Working through a nanobody interface with a GNAT acetyltransferase

The target is a GNAT family acetyltransferase from Micromonospora olivasterospora: MPHERRQESALFRGQRKSIPYGGGALAGRGARPAAEDPARAADRLALWRARHADHAGRYGTWAIEVRATGVVVGTVLLKPLPGRDESVPTDDIEVGWHLHPDSWGHGYATEAARAVVARELAAGAREVWAVESPGNAPSMAVARRLGMAHVGRRTDWYGGEELEAFVLRAGG

The starting binder is a nanobody: EVQLQASGGGLVQAGGSLRLSCAASRSILGWFSLGWYRQAPGKQRELVASIIGGDITNYPDSVKGRFAISRDNAENTVYLQMNSLKPEDTAVYYCNTRLSPNIAFWGQGTQVTVSS

A model of the two together, with the target as the first chain:
């Protein structure tokens, strides 16, 4: 009986999106003129890309589709977290999810996120993060169901926004 | 902090058009999603347009073909072009952004009133 709600397992549809971490896309932000030499930003990005070359095929944004019905119920993503300076990504990897409200209560977000996180950890990642708006209780509940540890509020990412942070570490 | 300022609302005759703007306090390039929602008196807030991943747009059937969401990354602004307006489109319209799926910010609303 507990598994009947999960017989409609979600499937991912591949949706490879290039995150615009290039110098032109991020360096063109008018709010930060001369905050960083473009050549130095390009060097930092090249080093980041070299460290992440094997990950590129595993980063992405995917539709969550219920196999039994073909209905798209939401989105899951895995990508590098942007830092306080968003011109170069950090080495931290995030998982994120969002469901249409009509699709809540079936475990779809947990199922999709677990699969993506498990794949990333199996590929050698030491840890995966989830970061949440303060007060986003439904999303934090998913993070807890994934077995992630709540590490408090952090300002490391997304331009320094204060976010609730969760982490799942590979066995140690 | 992300601040969103919606504007462009007002009174318009049925069949008319309005263009709403939502100015963001930071670059919107690379954000997970951008969206417009509306709430009429006594009703729940509902999605009317979204952009996910920079190029995937979504519209409910009630506005599909009449409303168009767009963005100007250089101006950090999201737009909602509303055509063929009907009295049932009367609502307060809100813009929203998600930096990631789990991180959402909301703007203050702008009133749209469509007279018959």
């Amino acid at each position: 009986m507990p598994h009947e709600r999960r017989q409609e397992s979600a499937l991912f549809r591949g949706q490879r999106k290039s995150i615009p971490y290039g110098g032109g896309a991020l360096a063109g932000r008018g709010a930060r003129p001369a905050a960083e030499d473009p050549a130095r930003a390009a060097d930092r990005l090249a080093l980041w890309r070299a460290r992440h070359a094997d990950h590129a095929g595993r980063y992405g944004t995917w539709a969550i589709e219920v196999r039994a019905t073909g209905v798209v119920v939401g989105t899951v993503l895995l990508k590098p977290l942007p830092g306080r300076d968003e011109s170069v990504p950090t080495d931290d990897i995030e998982v994120g999810w969002h469901l249409h409200p009509d699709s809540w209560g079936h475990g779809y977000a947990t199922e999709a996120a677990r699969a993506v996180v498990a794949r990333e950890l199996a590929a050698g990642a030491r840890e995966v993060w989830a970061v949440e708006s303060p007060g986003n209780a439904p999303s934090m509940a998913v993070a807890r169901r994934l077995g992630m540890a709540h590490v408090g509020r952090r300002t490391d990412w997304y331009g320094g926004e204060e976010l609730e942070a969760f982490v799942l570490r590979a066995g140690g | 902090e992300v601040q969103l300022q919606a504007s462009g609302g007002g009174l318009v005759q049925a069949g008319g058009s309005l263009r709403l703007s939502c100015a963001a306090s930071r670059s919107i390039l690379g954000w997970f999603s951008l969206g417009w929602y509306r709430q009429a008196p006594g009703k729940q807030r509902e999605l009317v347009a979204s952009i996910i991943g920079g190029d995937i747009t979504n519209y409910p059937d009630s506005v599909k073909g009449r409303f168009a969401i767009s963005r100007d990354n250089a101006e950090n602004t999201v737009y909602l072009q509303m055509n063929s307006l009907k009295p049932e489109d009367t609502a307060v319209y809100y813009c929203n952004t998600r930096l990631s799926p789990n991180i959402a910010f909301w703007g203050q609303g702008t009133q749209v009133t469509v007279s018959s």

The site includes the target's strand residues T61, L77, V95 to H98, A130 to E132 and L163, along with loop residues E86, S133, Y158 and E161. The nanobody meets it with its binding loops, CDR1, CDR2 and CDR3. Numbering runs sequentially along each chain, not by an antibody scheme.

All structures and outcomes here are computed predictions, not measurements. Each trial makes a pair of replacements in the baseline, the best binder so far, so neither can be judged alone.

Trial 1. Problem: Is the G54->R, L99->F variant worth pursuing? Solution: No, it is predicted to bind worse. In the baseline, G54 in CDR2 grazes target K17, and L99 in CDR3 rests against target Y158. The variant cannot be placed reliably, so its contacts are unknown. Arginine may be repelled by the lysine, or phenylalanine may fit poorly in leucine's place.

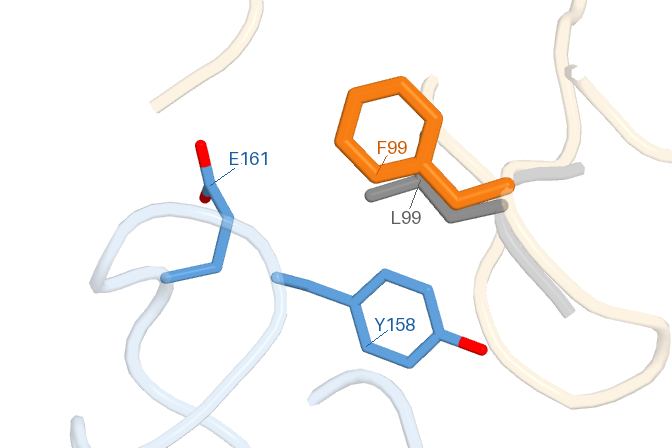
Binder L99->F near target Y158 and E161, with the old side chain gray, the new one orange and target residues blue. Here and below, any dashes link polar atoms that lie close in one sampled model; the text follows the consensus of the predictions, so the two can differ.

Trial 2. Problem: Should G30->R with S100->L be avoided? Solution: Yes, predicted binding drops sharply. G30 in CDR1 brushes target P20, while S100 in CDR3 lies against target Y158. Both replacements put bulk where a small residue sits, but with no dependable model of the new complex, crowding is only a guess.

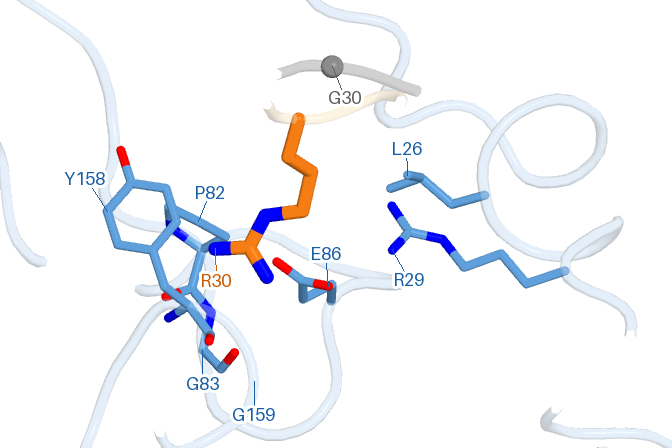
Binder G30->R, overlaid on the earlier pose, with target R29, E86 and Y158.

Trial 3. Problem: Does L29->I with I103->L hurt or help binding? Solution: It hurts predicted binding. L29 in CDR1 has only a glancing contact with target R29, whereas I103 in CDR3 nestles among target V131, E132, Y158 and L163. Leucine and isoleucine differ only in where they branch, so shape probably matters, although the variant's placement is uncertain.

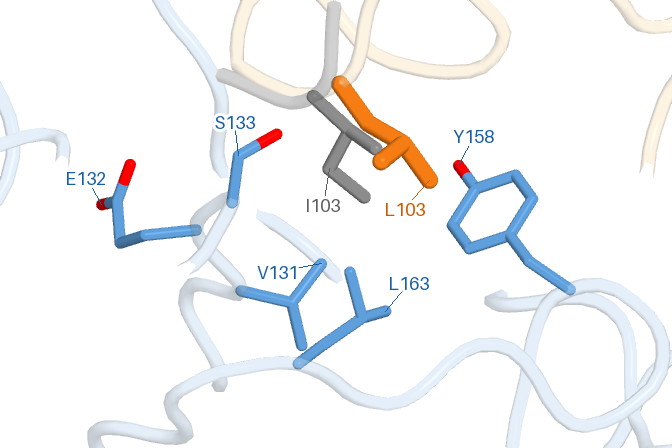
Binder I103->L among target V131, E132, Y158 and L163.

Trial 4. Problem: Does F32->N with N102->D improve recognition of the target? Solution: No, modelled recognition worsens greatly. F32 in CDR1 lies against target T61 and T75. N102 in CDR3 hydrogen-bonds to target E132, S139 and the backbone of W97. No trustworthy pose emerges, but aspartate would plausibly repel E132, and it lacks asparagine's hydrogen-bond donor. Losing the aromatic ring may add to the cost.

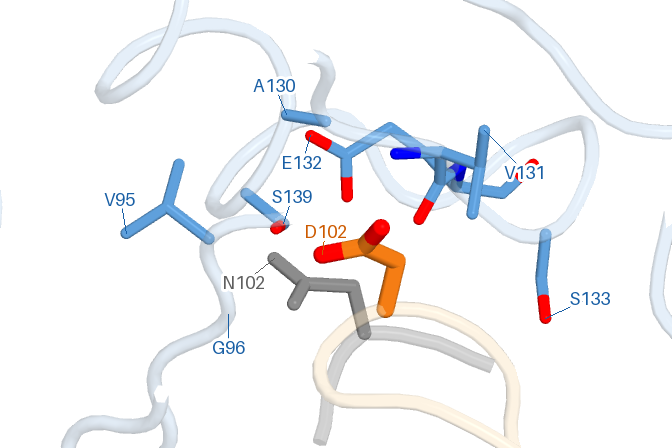
Binder N102->D, overlaid on the earlier pose, with target G96, E132, S133 and S139.

Trial 5. Problem: Is the F32->L, G54->N variant worth pursuing? Solution: No, it is expected to bind worse. Leucine keeps binder position 32 hydrophobic but offers target T61 and T75 no flat ring. Asparagine, near target K17, gives up some of glycine's backbone freedom. Either could matter, since the variant's position on the target is unresolved.

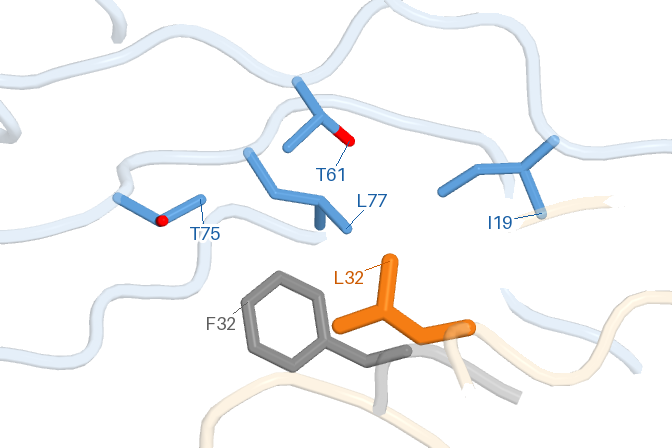
Binder F32->L near target I19, T61, T75 and L77.

Trial 6. Problem: Should L29->S with G53->L be avoided? Solution: No, it boosts predicted binding. Binder position 29 gives up its faint contact with target R29, and the serine finds no stable partner. In CDR2, G53 has no lasting contact, but L53 settles against target R16 and T61. The new packing probably outweighs the small loss. Both replacements enter the baseline.

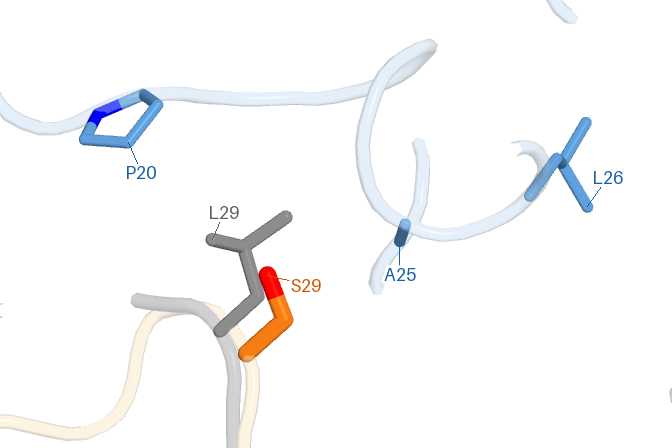
Binder L29->S with target P20, A25 and L26.

Trial 7. Problem: Does I56->Y with L99->F hurt or help binding? Solution: It hurts badly in the prediction. I56 in CDR2 leans on target R16, whereas tyrosine only skims target Q15 and K17. F99 keeps target Y158 and also reaches R29 and E161. However, binder V2 loses its backbone hydrogen bond to target E161, binder F105 loses its packing there, and binder R26 ends up near the like-charged target R29. The added contacts seem not to repay this disruption.

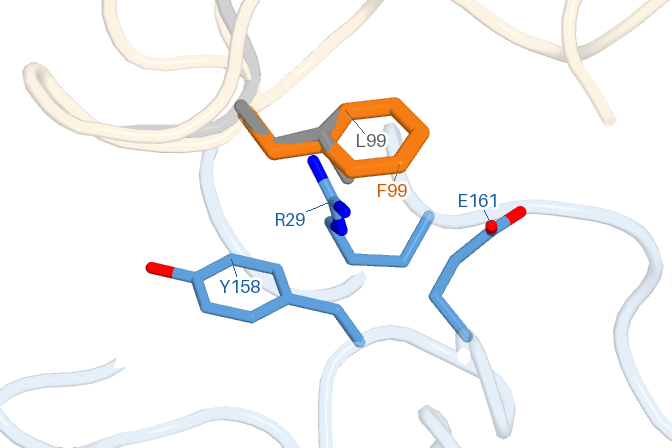
Binder L99->F with target R29, Y158 and E161.

Trial 8. Problem: Does I56->L with L99->G improve recognition of the target? Solution: No, predicted recognition is far worse. Leucine reshapes the side chain that meets target R16, and glycine removes the one that meets target Y158. Lost packing and a looser CDR3 are reasonable suspects, though no reliable structure confirms them.

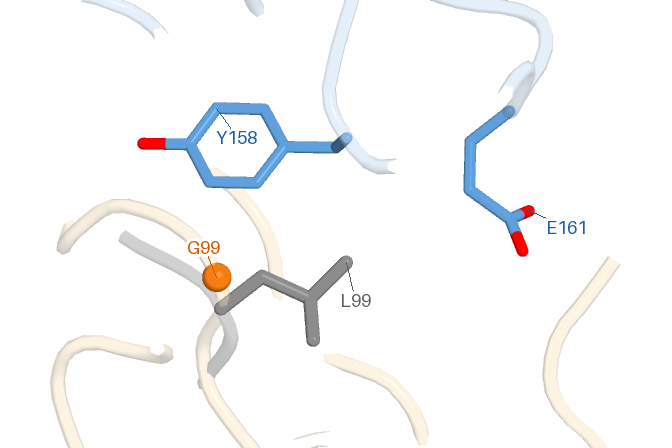
Binder L99->G near target Y158 and E161.

Trial 9. Problem: Is the L99->M, I103->D variant worth pursuing? Solution: No, its computed binding is much worse. Methionine offers target Y158 a more flexible partner than leucine. Aspartate would bring a negative charge among target V131, Y158 and L163, next to acidic E132. Burying it there is probably costly, but the variant cannot be positioned with confidence.

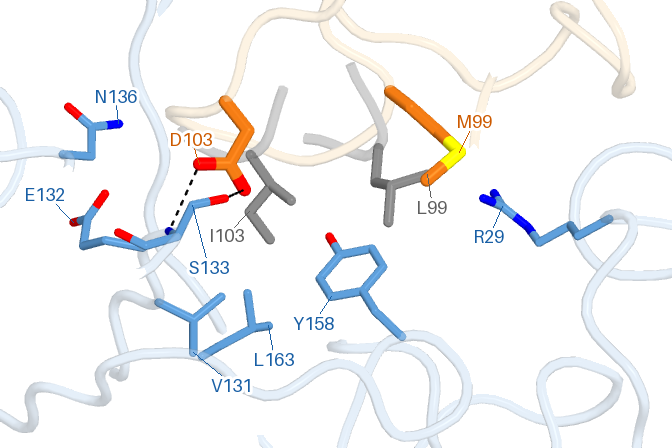
Binder I103->D and L99->M with target V131, E132, Y158 and L163.

Trial 10. Problem: Should R26->D with I56->F be avoided? Solution: Yes, predicted binding falls steeply. R26 in CDR1 forms salt bridges with target E86 and E161 and hydrogen-bonds to the backbone of target Y158. Reversing its charge likely turns attraction into repulsion, while phenylalanine may disturb the fit against target R16. The new contacts remain undetermined.

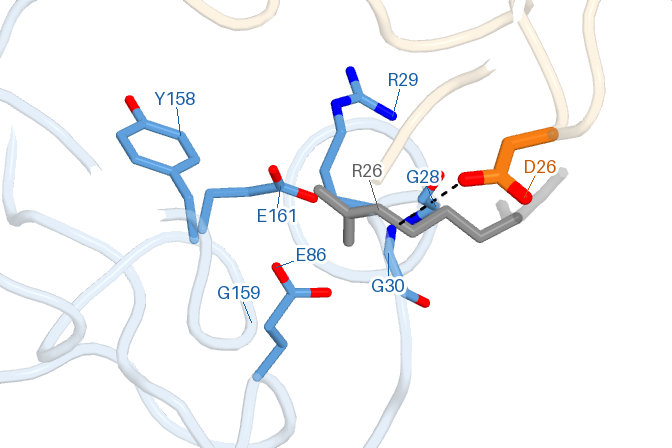
Binder R26->D with target R29, E86, Y158 and E161.

Trial 11. Problem: Does G30->L with N102->M hurt or help binding? Solution: It helps predicted binding. L30 reaches target S87, where the baseline's glycine has no steady partner. M102 gives up asparagine's side-chain hydrogen bonds but fits against target G96, W97, E132 and S139, and its backbone still bonds to target S133 and N136. The pose shifts, parting binder P101 from target G96 and binder F105 from target E161. Nonpolar packing can apparently stand in for the lost polar bonds. Both replacements are carried forward.

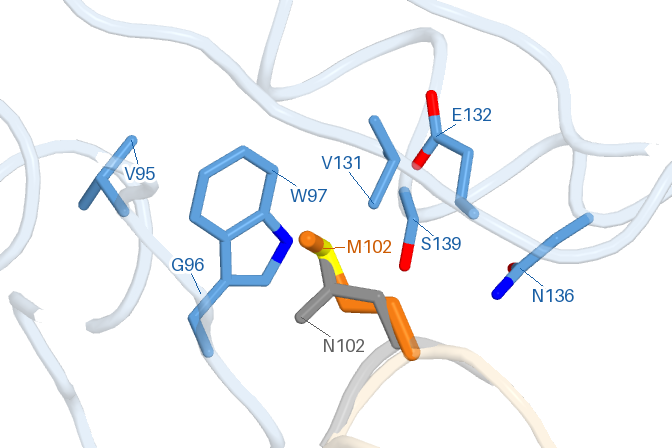
Binder N102->M among target G96, W97, E132, N136 and S139.

Trial 12. Problem: Does L30->K with F32->S improve recognition of the target? Solution: No, computed recognition worsens greatly. L30 rests on target S87, and F32 now only brushes target T61, T75 and L77. Neither polar replacement holds a contact. As the binder shifts, its M102 gains target A130, but its R26 loses the salt bridge to target E86. The hydrophobic residues may therefore help keep CDR1 in position.

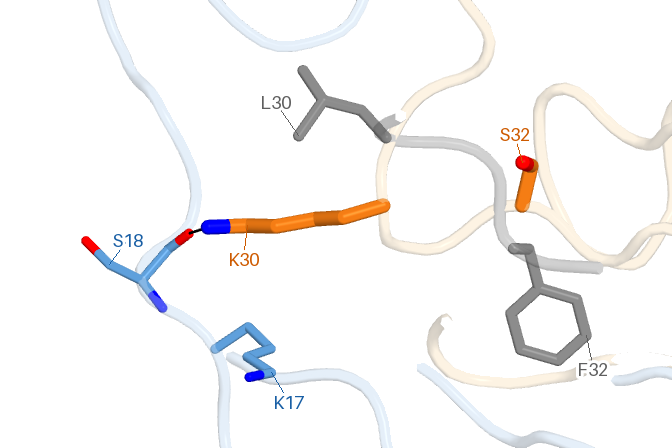
Binder L30->K and F32->S, with the old binder overlaid on the new pose, near target K17 and S18.

Trial 13. Problem: Is the S27->I, F32->L variant worth pursuing? Solution: No, it is modelled to bind worse. Position 27 in CDR1 merely grazes target E86 with either side chain. The pose moves, and L32 lacks phenylalanine's light contacts with target T61, T75 and L77. Together with the earlier replacements at 32, this suggests that the ring matters more than its faint contacts imply.

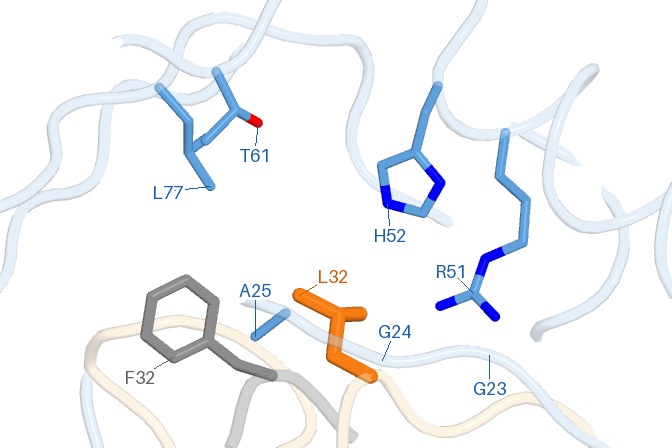
Binder F32->L with target R51, H52, T61 and L77.

Trial 14. Problem: Should N58->D with A104->E be avoided? Solution: No, it raises predicted binding. Position 58 in CDR2 has no stable target contact before or after, and position 104 in CDR3 keeps its backbone hydrogen bond to target S133. These contacts do not explain the gain. It may come from a shift in pose, which brings binder M102 against target A130 and returns binder F105 to target E161. Both replacements join the baseline.

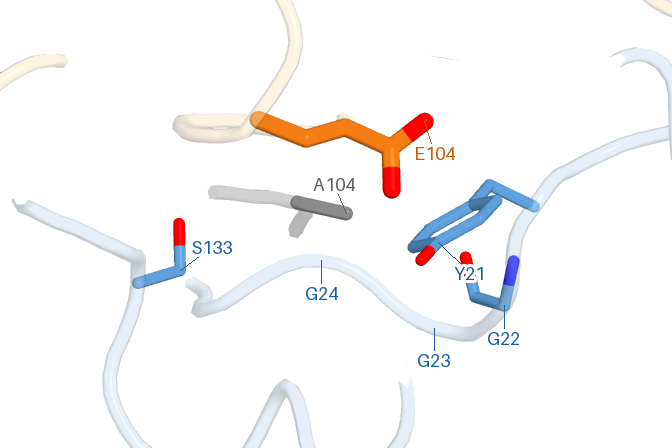
Binder A104->E with target Y21 to G24 and S133.

Trial 15. Problem: Does L30->W with L53->G hurt or help binding? Solution: It hurts predicted binding. Baseline L30 now lies against target W48, E86 and S87, with a backbone hydrogen bond to W48, and binder L53 meets target W48 and T61. Tryptophan instead spreads over target L26, P82, E86, P89 and Y158 and bonds to the E86 backbone, while G53 only skims target R29. In the shifted pose, binder R98 loses its packing on target H98, as does binder M102 on target A130. Leaving W48 plausibly contributes to the loss, and the baseline stands.

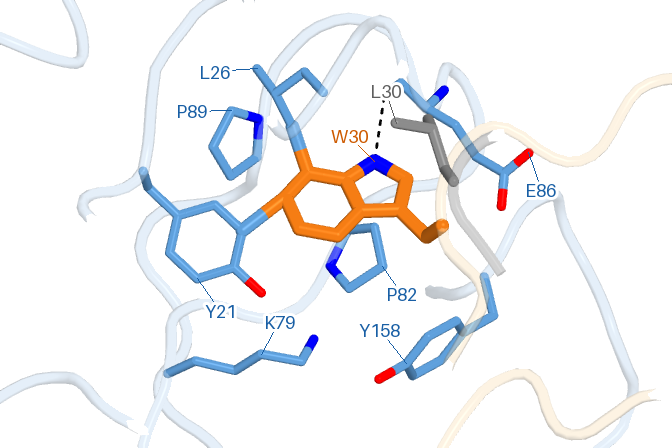
Binder L30->W, with the old binder overlaid on the new pose, among target L26, P82, E86, P89 and Y158.

The best design comes from trial 14 and carries L29->S, G30->L, G53->L, N58->D, N102->M and A104->E. Its interface is modelled with confidence, and it is predicted to bind far better than the starting nanobody.

Its sequence is: EVQLQASGGGLVQAGGSLRLSCAASRSISLWFSLGWYRQAPGKQRELVASIILGDITDYPDSVKGRFAISRDNAENTVYLQMNSLKPEDTAVYYCNTRLSPMIEFWGQGTQVTVSS

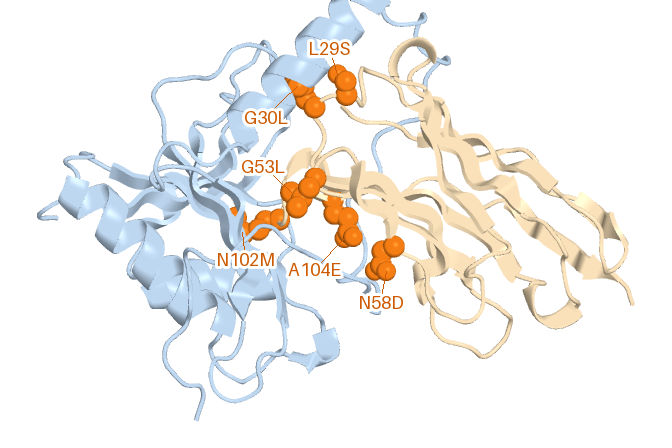
The whole final complex, with the target pale blue, the binder pale orange and side chains that differ from the start as orange spheres.

What does this target want from a binder? The predictions favor a closely fitted CDR3: L99 and S100 against target Y158, P101 against target L77, W97 and H98, and R98 hydrogen-bonded to that histidine. They favor an uncharged, flexible methionine at 102 beside target W97, and isoleucine at 103 among target V131, Y158 and L163, with backbone hydrogen bonds tying the loop to target S133 and N136. Outside CDR3, they favor a positive R26 facing target E86 and E161, leucines at 30 and 53 against target W48, and phenylalanine at 32.

With the caution that every replacement is tested alongside another, the predictions argue against acidic residues at binder positions 26, 102 and 103, positive or very bulky ones at 30, and even conservative replacements of binder F32, I56, L99 and I103.